Biochemist: The target is a bacterial DUF488 family protein: MTSGRRSSSSSGGGTRRLETSPGFAVRRVYDPPLPDDGLRVLVDRLWPRGLSKDAARVDLWLRDIAPSDALRQWYGHDPARWDEFRRRYFAELEAHREQLEALRQRARRERITLLFGARDKERNNAVALLSFLESLRR

The starting design is a 66-residue minibinder: QETEEEARERRLRIFLRYLRESRASGGLPADLFFALMILKQFLTFDRDVEESMERQENGEDDDDEQ

Structure prediction before any mutation:
């Protein structure tokens, strides 16, 4: 019988959490954190209104890869502008390819959950970012 | 519920894990770059959050994210 509490989880969280699959996921930052979220990465430019640091459980805040203020304001979460938003956002993301490639390589080893604040769960910057990251696989 | 100090310690442990993995891999560029991204985050996170919250409370940044 090993000591009950491991002070270090480096022995491979596998004994307590066996099922954290590598790869990207997308979740709304206002949803409760899940044990399987892995590394929680916020990809908005603004901190989520009304959410404390301890409630958000954000591990990494990548503000620089969020859409620019001009693009965000132009989009205004208008579904009719979604295709054009994606094209413009992908153009902005080209400036961050090294950072994004490092993130993609890490996702081969562990779960990375991209967090967003927008109400539209289907048409938001995190979903677009995921599409961009998956295109880098080529 | 995590305290602020516990959250900061958890983020430090995350950085130290990635630093160790980078050393174990012989300093592969992607692993080192990722560890450095985490270090920058550890050093700036609390300030960036505080500044963002303050600007929003002052009406400086406007966003319909909910």
């Amino acid at each position: 019988m090993t000591s009950g509490r491991r002070s270090s989880s480096s022995s491979g969280g596998g004994t307590r959490r066996l099922e954290t699959s590598p790869g990207f996921a997308v979740r709304r930052v206002y949803d409760p954190p899940l044990p399987d979220d892995g590394l929680r990465v916020l990809v908005d430019r603004l901190w989520p209104r009304g959410l404390s640091k301890d409630a958000a459980r954000v591990d990494l805040w990548l503000r620089d890869i969020a859409p620019s203020d001009a693009l965000r304001q132009w989009y205004g979460h208008d579904p009719a502008r979604w295709d054009e938003f994606r094209r413009r956002y992908f153009a902005e993301l080209e400036a961050h390819r090294e950072q994004l490639e490092a993130l993609r390589q890490r996702a081969r080893r562990e779960r990375i959950t991209l967090l967003f604040g927008a109400r539209d769960k289907e048409r938001n910057n995190a979903v677009a970012l995921l599409s961009f990251l998956e295109s880098l696989r080529r | 519920q995590e305290t602020e100090e516990e959250a900061r310690e958890r983020r430090l442990r995350i950085f130290l894990r990635y630093l160790r993995e980078s050393r174990a891999s012989g300093g592969l560029p992607a692993d080192l770059f990722f560890a450095l991204m985490i270090l920058k985050q550890f050093l700036t996170f609390d300030r960036d959050v505080e500044e963002s919250m303050e600007r929003q409370e002052n009406g400086e940044d406007d966003d319909d994210e909910q």

Where do they meet?

Structural biologist: The binder's two helices cover target Leu39, Trp47, Leu60 and Trp61, with charged residues around the edges. Its acidic tail reaches toward target His77. Every structure and binding effect here is computed, not measured. Each mutant is built on and compared with the baseline, the best design so far.

Biochemist: Is binding diminished with histidine in place of Ala30 and glutamine in place of Asp46?

Structural biologist: No, predicted binding is undiminished, but a tie leaves the baseline as it is. On the second helix, histidine lies against target Glu101, Ala102 and Gln105, a surface alanine only grazes. Glutamine reduces a salt bridge with target Lys53 to a hydrogen bond. The effects may cancel, or both may be small.

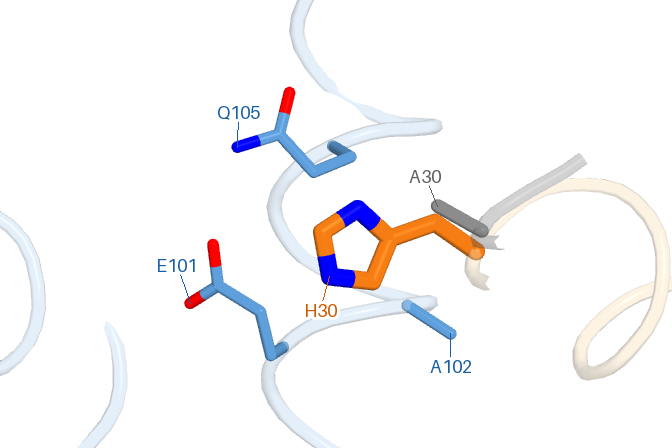
Histidine in place of Ala30 near target Glu101, Ala102 and Gln105, with the old side chain gray, the new one orange and target residues blue. In every panel, a dashed line is a polar contact in that particular model; a bond that most other predictions lack is treated as absent in the text.

Biochemist: Are arginine in place of Glu4 and phenylalanine in place of Ser52 likely to harm binding?

Structural biologist: Yes, the pair is predicted to be harmful. Arginine, on the first helix, brings positive charge near target Lys53. Phenylalanine, on the second, touches target Leu46, Trp47 and Trp61 but loses serine's hydrogen bond to the Trp47 backbone. Either could be responsible.

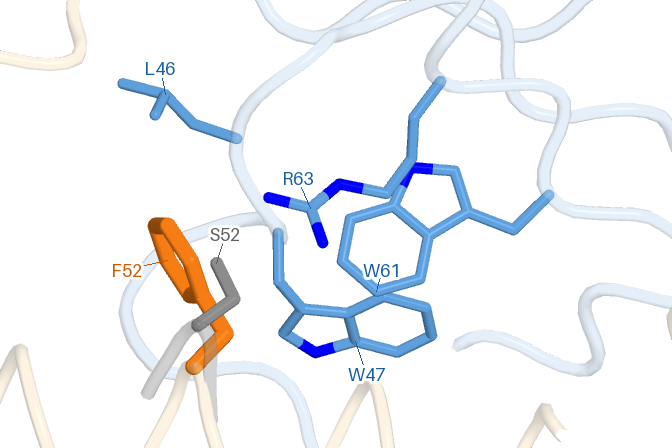
Phenylalanine in place of Ser52, with target Leu46, Trp47, Trp61 and Arg63.

Biochemist: How would you sort glutamate in place of Asp64: stronger binder, weaker binder or no change?

Structural biologist: No predicted change. This tail position loses its hydrogen bond and packing with target His77, while binder Gln66 gains hydrogen bonds to target Tyr30 and the Arg49 backbone, perhaps compensating.

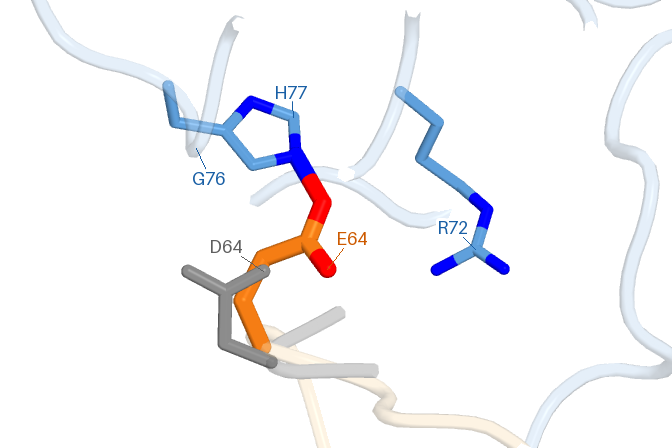
Glutamate in place of Asp64, with target Arg72, Gly76 and His77.

Biochemist: Would isoleucine in place of Phe33 be a step backward?

Structural biologist: No, a predicted step forward, and it becomes the baseline. This second-helix position stays against target Gln99 and Ala102 but leaves Glu98. Binder Ala30 now meets target Ala102, and binder Gln41 hydrogen-bonds to the backbone of target Asp59. The smaller side chain may let the helix settle closer.

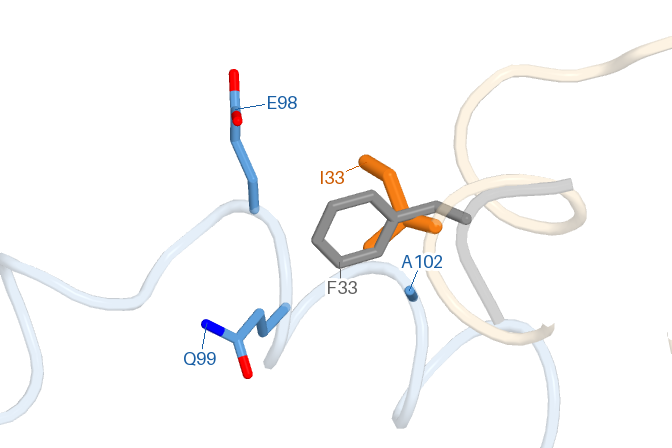
Isoleucine in place of Phe33, with target Glu98, Gln99 and Ala102.

Biochemist: Do tyrosine in place of Asp31 and leucine in place of Ile38 diminish binding?

Structural biologist: No, modelled binding holds level. Salt bridges from the second helix to target Arg106 and Arg109 give way to tyrosine's hydrogen bond and packing with Arg109, possibly a fair exchange. Leucine rests on target Leu60, as isoleucine does.

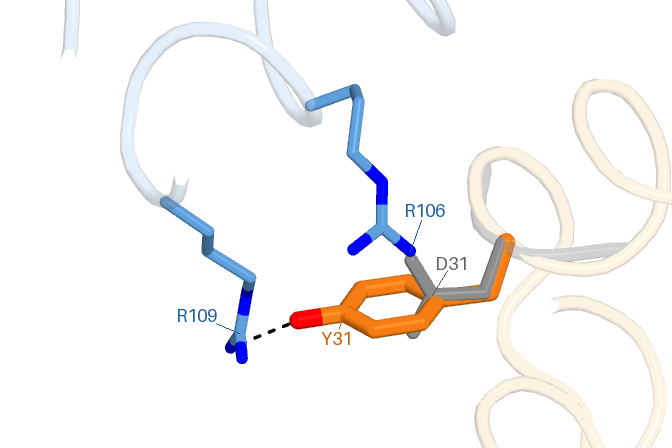
Tyrosine in place of Asp31, with target Arg106 and Arg109.

Biochemist: Is arginine in place of Gln56 likely to be harmful?

Structural biologist: No, it is predicted to be neutral. Late in the second helix, both residues hydrogen-bond to the backbone of target Trp47. Arginine loses the hydrogen bond to target Arg49 and puts like charge beside it, which packing against Leu46 and Arg49 may offset.

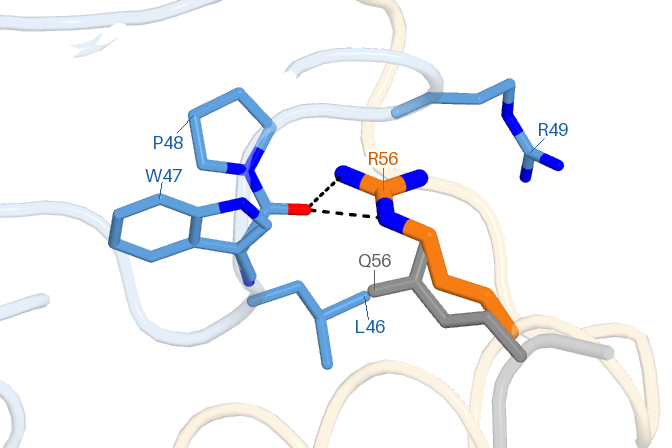
Arginine in place of Gln56, with target Leu46, Trp47 and Arg49.

Biochemist: Stronger, weaker or unchanged with histidine in place of Gln66?

Structural biologist: Unchanged, by prediction. The binder's terminal residue trades a hydrogen bond to the backbone of target Arg49 for contact with target Tyr30.

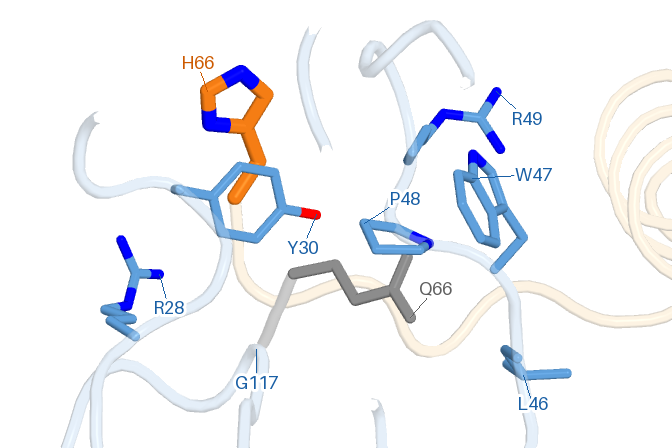
Histidine in place of Gln66, with target Tyr30 and Arg49.

Biochemist: Would tryptophan in place of Phe34 set the binder back?

Structural biologist: No, the prediction is more like standing still. Phenylalanine projects from the second helix among target Leu39, Ala102, Leu103 and Arg106. Tryptophan keeps those neighbors and adds Leu60, so the larger ring seems to fit, although binder Gln41 loses hold of target Asp59.

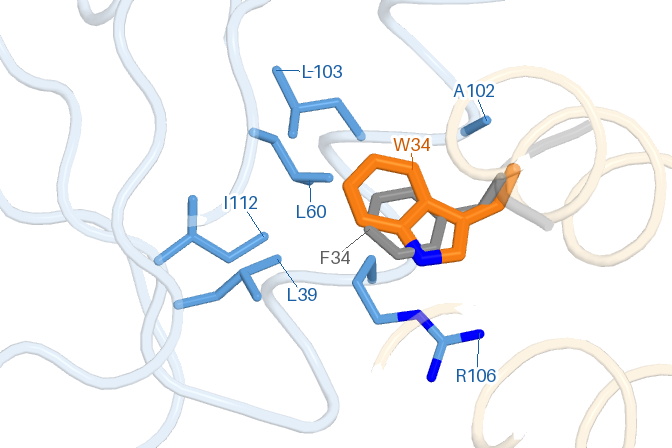
Tryptophan in place of Phe34, with target Leu39, Leu60, Ala102, Leu103 and Arg106.

Biochemist: Is binding diminished with asparagine in place of Lys40?

Structural biologist: No, computed binding is about the same. The second helix loses a salt bridge to target Asp64, and asparagine finds no lasting partner. That ion pair apparently contributes little.

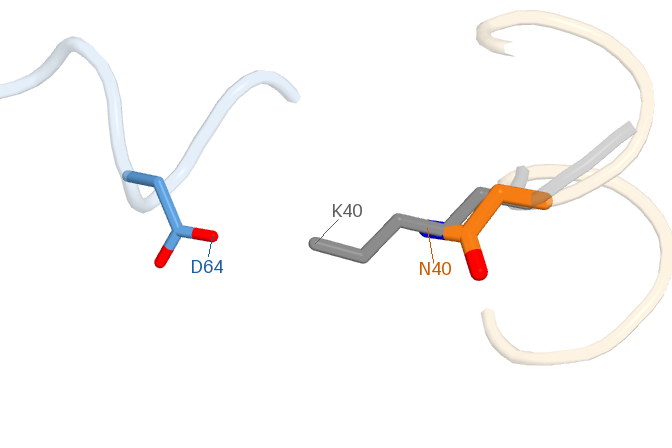
Asparagine in place of Lys40, with target Asp64.

Biochemist: Is serine in place of Glu65 likely to hurt?

Structural biologist: No, it is expected to be neutral. This tail residue leaves target His77 for Tyr30, and its backbone hydrogen-bonds to target Arg28. The tail seems to have several comparable resting places.

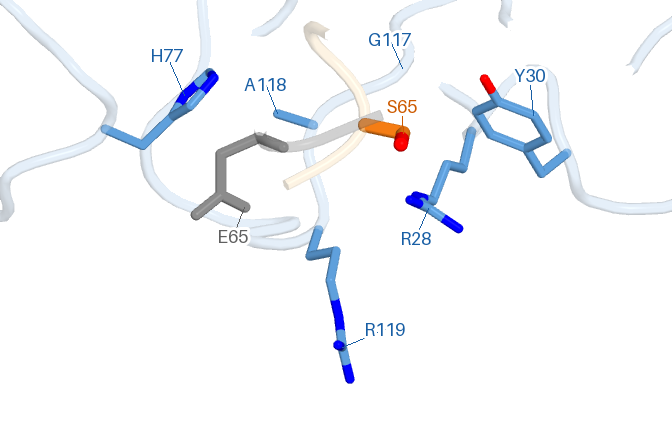
Serine in place of Glu65, with target Arg28, Tyr30 and His77.

Biochemist: Which bin takes tyrosine in place of Phe34: stronger, weaker or no change?

Structural biologist: Weaker, as modelled. The ring keeps target Leu103 and Arg106 but loses Leu39 and Ala102. Since tryptophan is tolerated, size alone is an unlikely cause. More plausibly, the hydroxyl at the ring's tip is poorly accommodated in this largely nonpolar pocket.

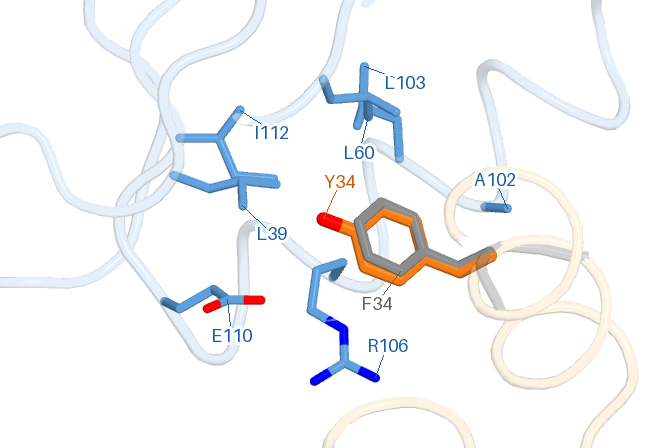
Tyrosine in place of Phe34, with target Leu39, Ala102, Leu103 and Arg106.

Biochemist: Would alanine in place of Ser22 be a step backward?

Structural biologist: No, a computed step forward, and it joins Ile33 in the baseline. Neither residue makes sustained contact with the target, though binder Phe34 now reaches target Leu60. Alanine favors helices and may steady the first one, but direct contacts do not explain the gain.

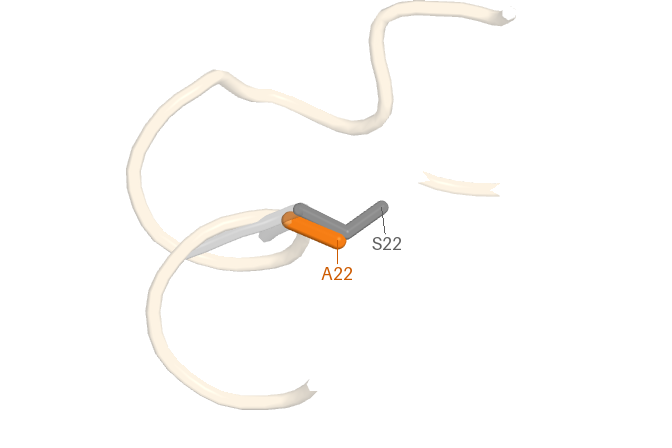
Alanine in place of Ser22, with no target residue close enough to draw.

Biochemist: Is binding diminished with tryptophan in place of Arg10 and serine in place of Gln41?

Structural biologist: No, predicted binding is enhanced, and both enter the baseline. On the first helix, tryptophan replaces a salt bridge to target Asp59 with a hydrogen bond and removes positive charge near target Arg57. On the second, serine gives up target Asp59 but keeps the Leu60 contact and the hydrogen bond to the Trp61 backbone. Binder Asp48 also gains a salt bridge to target Arg63. Less repulsion or a closer fit could help, but neither substitution can be credited alone.

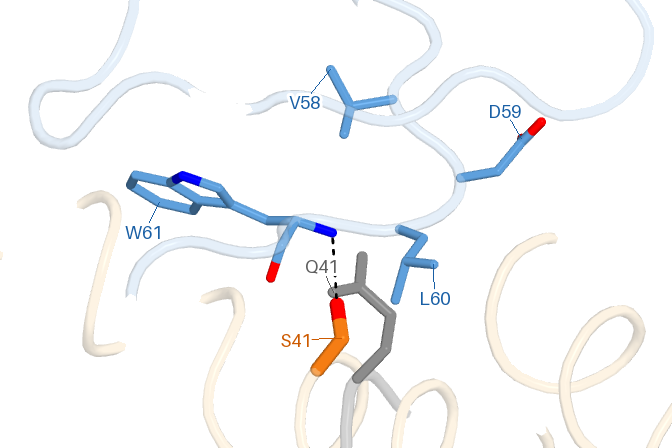
Serine in place of Gln41, with target Asp59, Leu60 and Trp61.

Biochemist: Is tyrosine in place of Gln66 likely to do harm?

Structural biologist: No, the prediction is neutral. Glutamine now hydrogen-bonds to target Tyr30 and lies against it. Tyrosine loses the bond, keeps the packing and reaches target Arg49. As with histidine, a ring here brings no clear advantage.

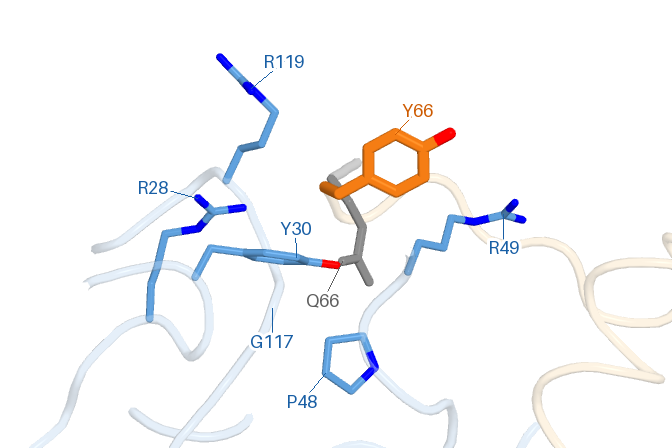
Tyrosine in place of Gln66, with target Tyr30 and Arg49.

Biochemist: Sort the mutant with tyrosine in place of Glu4 and serine in place of Glu51: stronger, weaker or no change?

Structural biologist: A weaker binder is predicted. In the baseline, Glu4 forms a salt bridge with target Lys53, and Glu51, on the second helix, with target Arg63. Tyrosine merely brushes target Asp54, and serine has no regular partner. Lost charge pairing is a plausible cause, though each position's share is unknown.

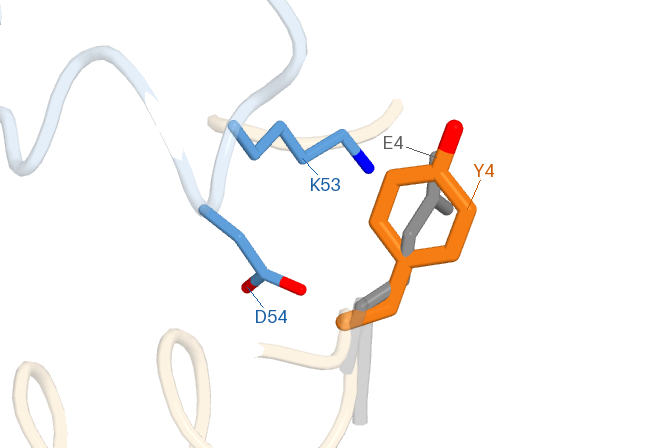
Tyrosine in place of Glu4, with target Lys53 and Asp54.

Biochemist: Would asparagine in place of Asp61 lose ground?

Structural biologist: No, modelled binding stands still. This tail position gives up a salt bridge to target Arg72 and a hydrogen bond to Gln73, but escapes the like charge of target Asp69. Asparagine hydrogen-bonds to target Arg49 and, through its backbone, to Arg72, which may even things out.

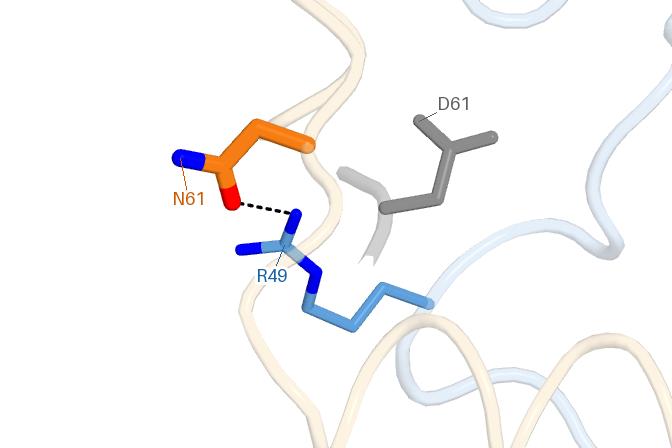
Asparagine in place of Asp61 near target Arg49, with the old binder laid onto the new pose.

Biochemist: Do aspartate in place of Tyr18 and glutamate in place of Arg55 diminish binding?

Structural biologist: Yes, predicted binding is greatly diminished. From the first helix, Tyr18 lies against target Leu39, Arg106 and Glu110 and hydrogen-bonds to Glu110. Aspartate keeps none of this. On the second helix, glutamate loses the salt bridge to target Asp69, though it also removes like charge near target Arg63 and Arg72. I suspect the missing aromatic ring, but this mutant cannot separate the two substitutions.

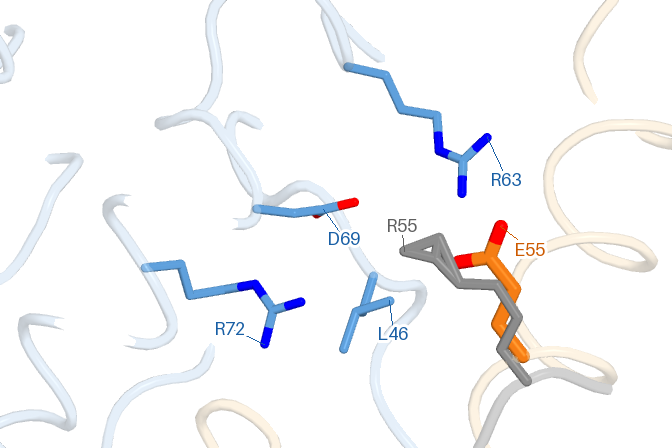
Glutamate in place of Arg55, with target Leu46, Arg63, Asp69 and Arg72.

Biochemist: Is proline in place of Asp61 likely to be harmful?

Structural biologist: No, it is computed to be neutral. Like asparagine, proline sheds both the attraction to target Arg72 and the repulsion from Asp69, while its backbone hydrogen-bonds to Arg72. The acidic side chain appears dispensable.

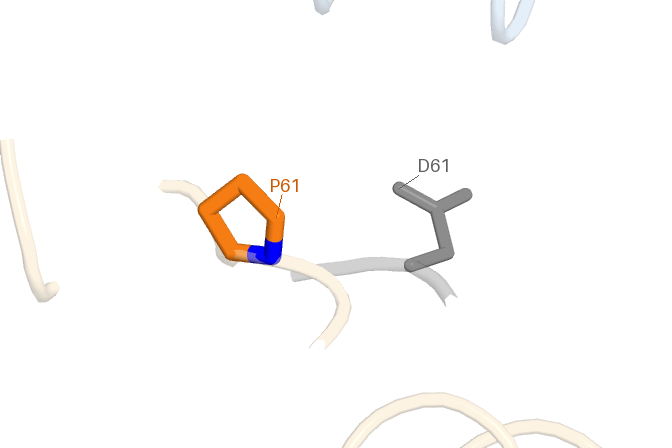
Proline in place of Asp61, with the old binder laid onto the new pose and no target residue close enough to draw.

Biochemist: Which design comes out best overall?

Structural biologist: The one carrying Trp10, Ala22, Ile33 and Ser41: QETEEEAREWRLRIFLRYLREARASGGLPADLIFALMILKSFLTFDRDVEESMERQENGEDDDDEQ

It is predicted to bind far better than the start, and its interface is modelled with confidence.

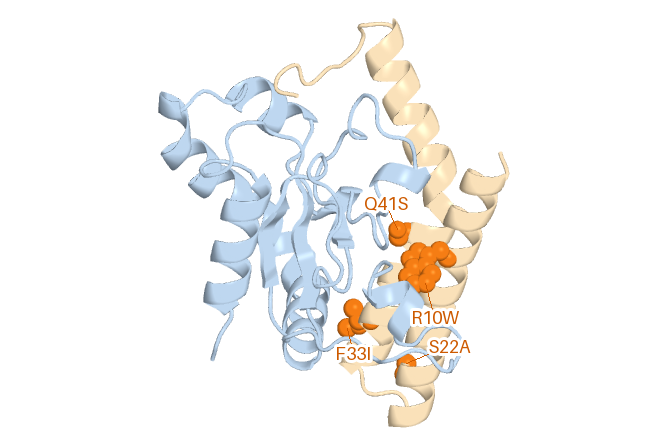
The whole final complex, with the target pale blue, the binder pale orange and side chains that differ from the start as orange spheres.

Biochemist: So what does this target want from a binder?

Structural biologist: The predictions favor an interface carried by the helices. Binder position 34 suits phenylalanine or tryptophan against target Leu39 and Leu103, with binder Tyr18 covering the same patch. Isoleucine is preferred to phenylalanine at 33, alanine to serine at 22, and Trp10 and Ser41 are favored as a pair. Binder Phe45 and Val49 cover target Trp47 and Trp61, though no mutant probes them.

The predictions argue against tyrosine at 34. With less certainty, because those substitutions come in pairs, they also favor keeping the ring at 18, acids at 4 and 51 facing target Lys53 and Arg63, arginine at 55, and a small hydrogen-bonding residue at 52. The tail accepts varied side chains with little predicted gain or loss.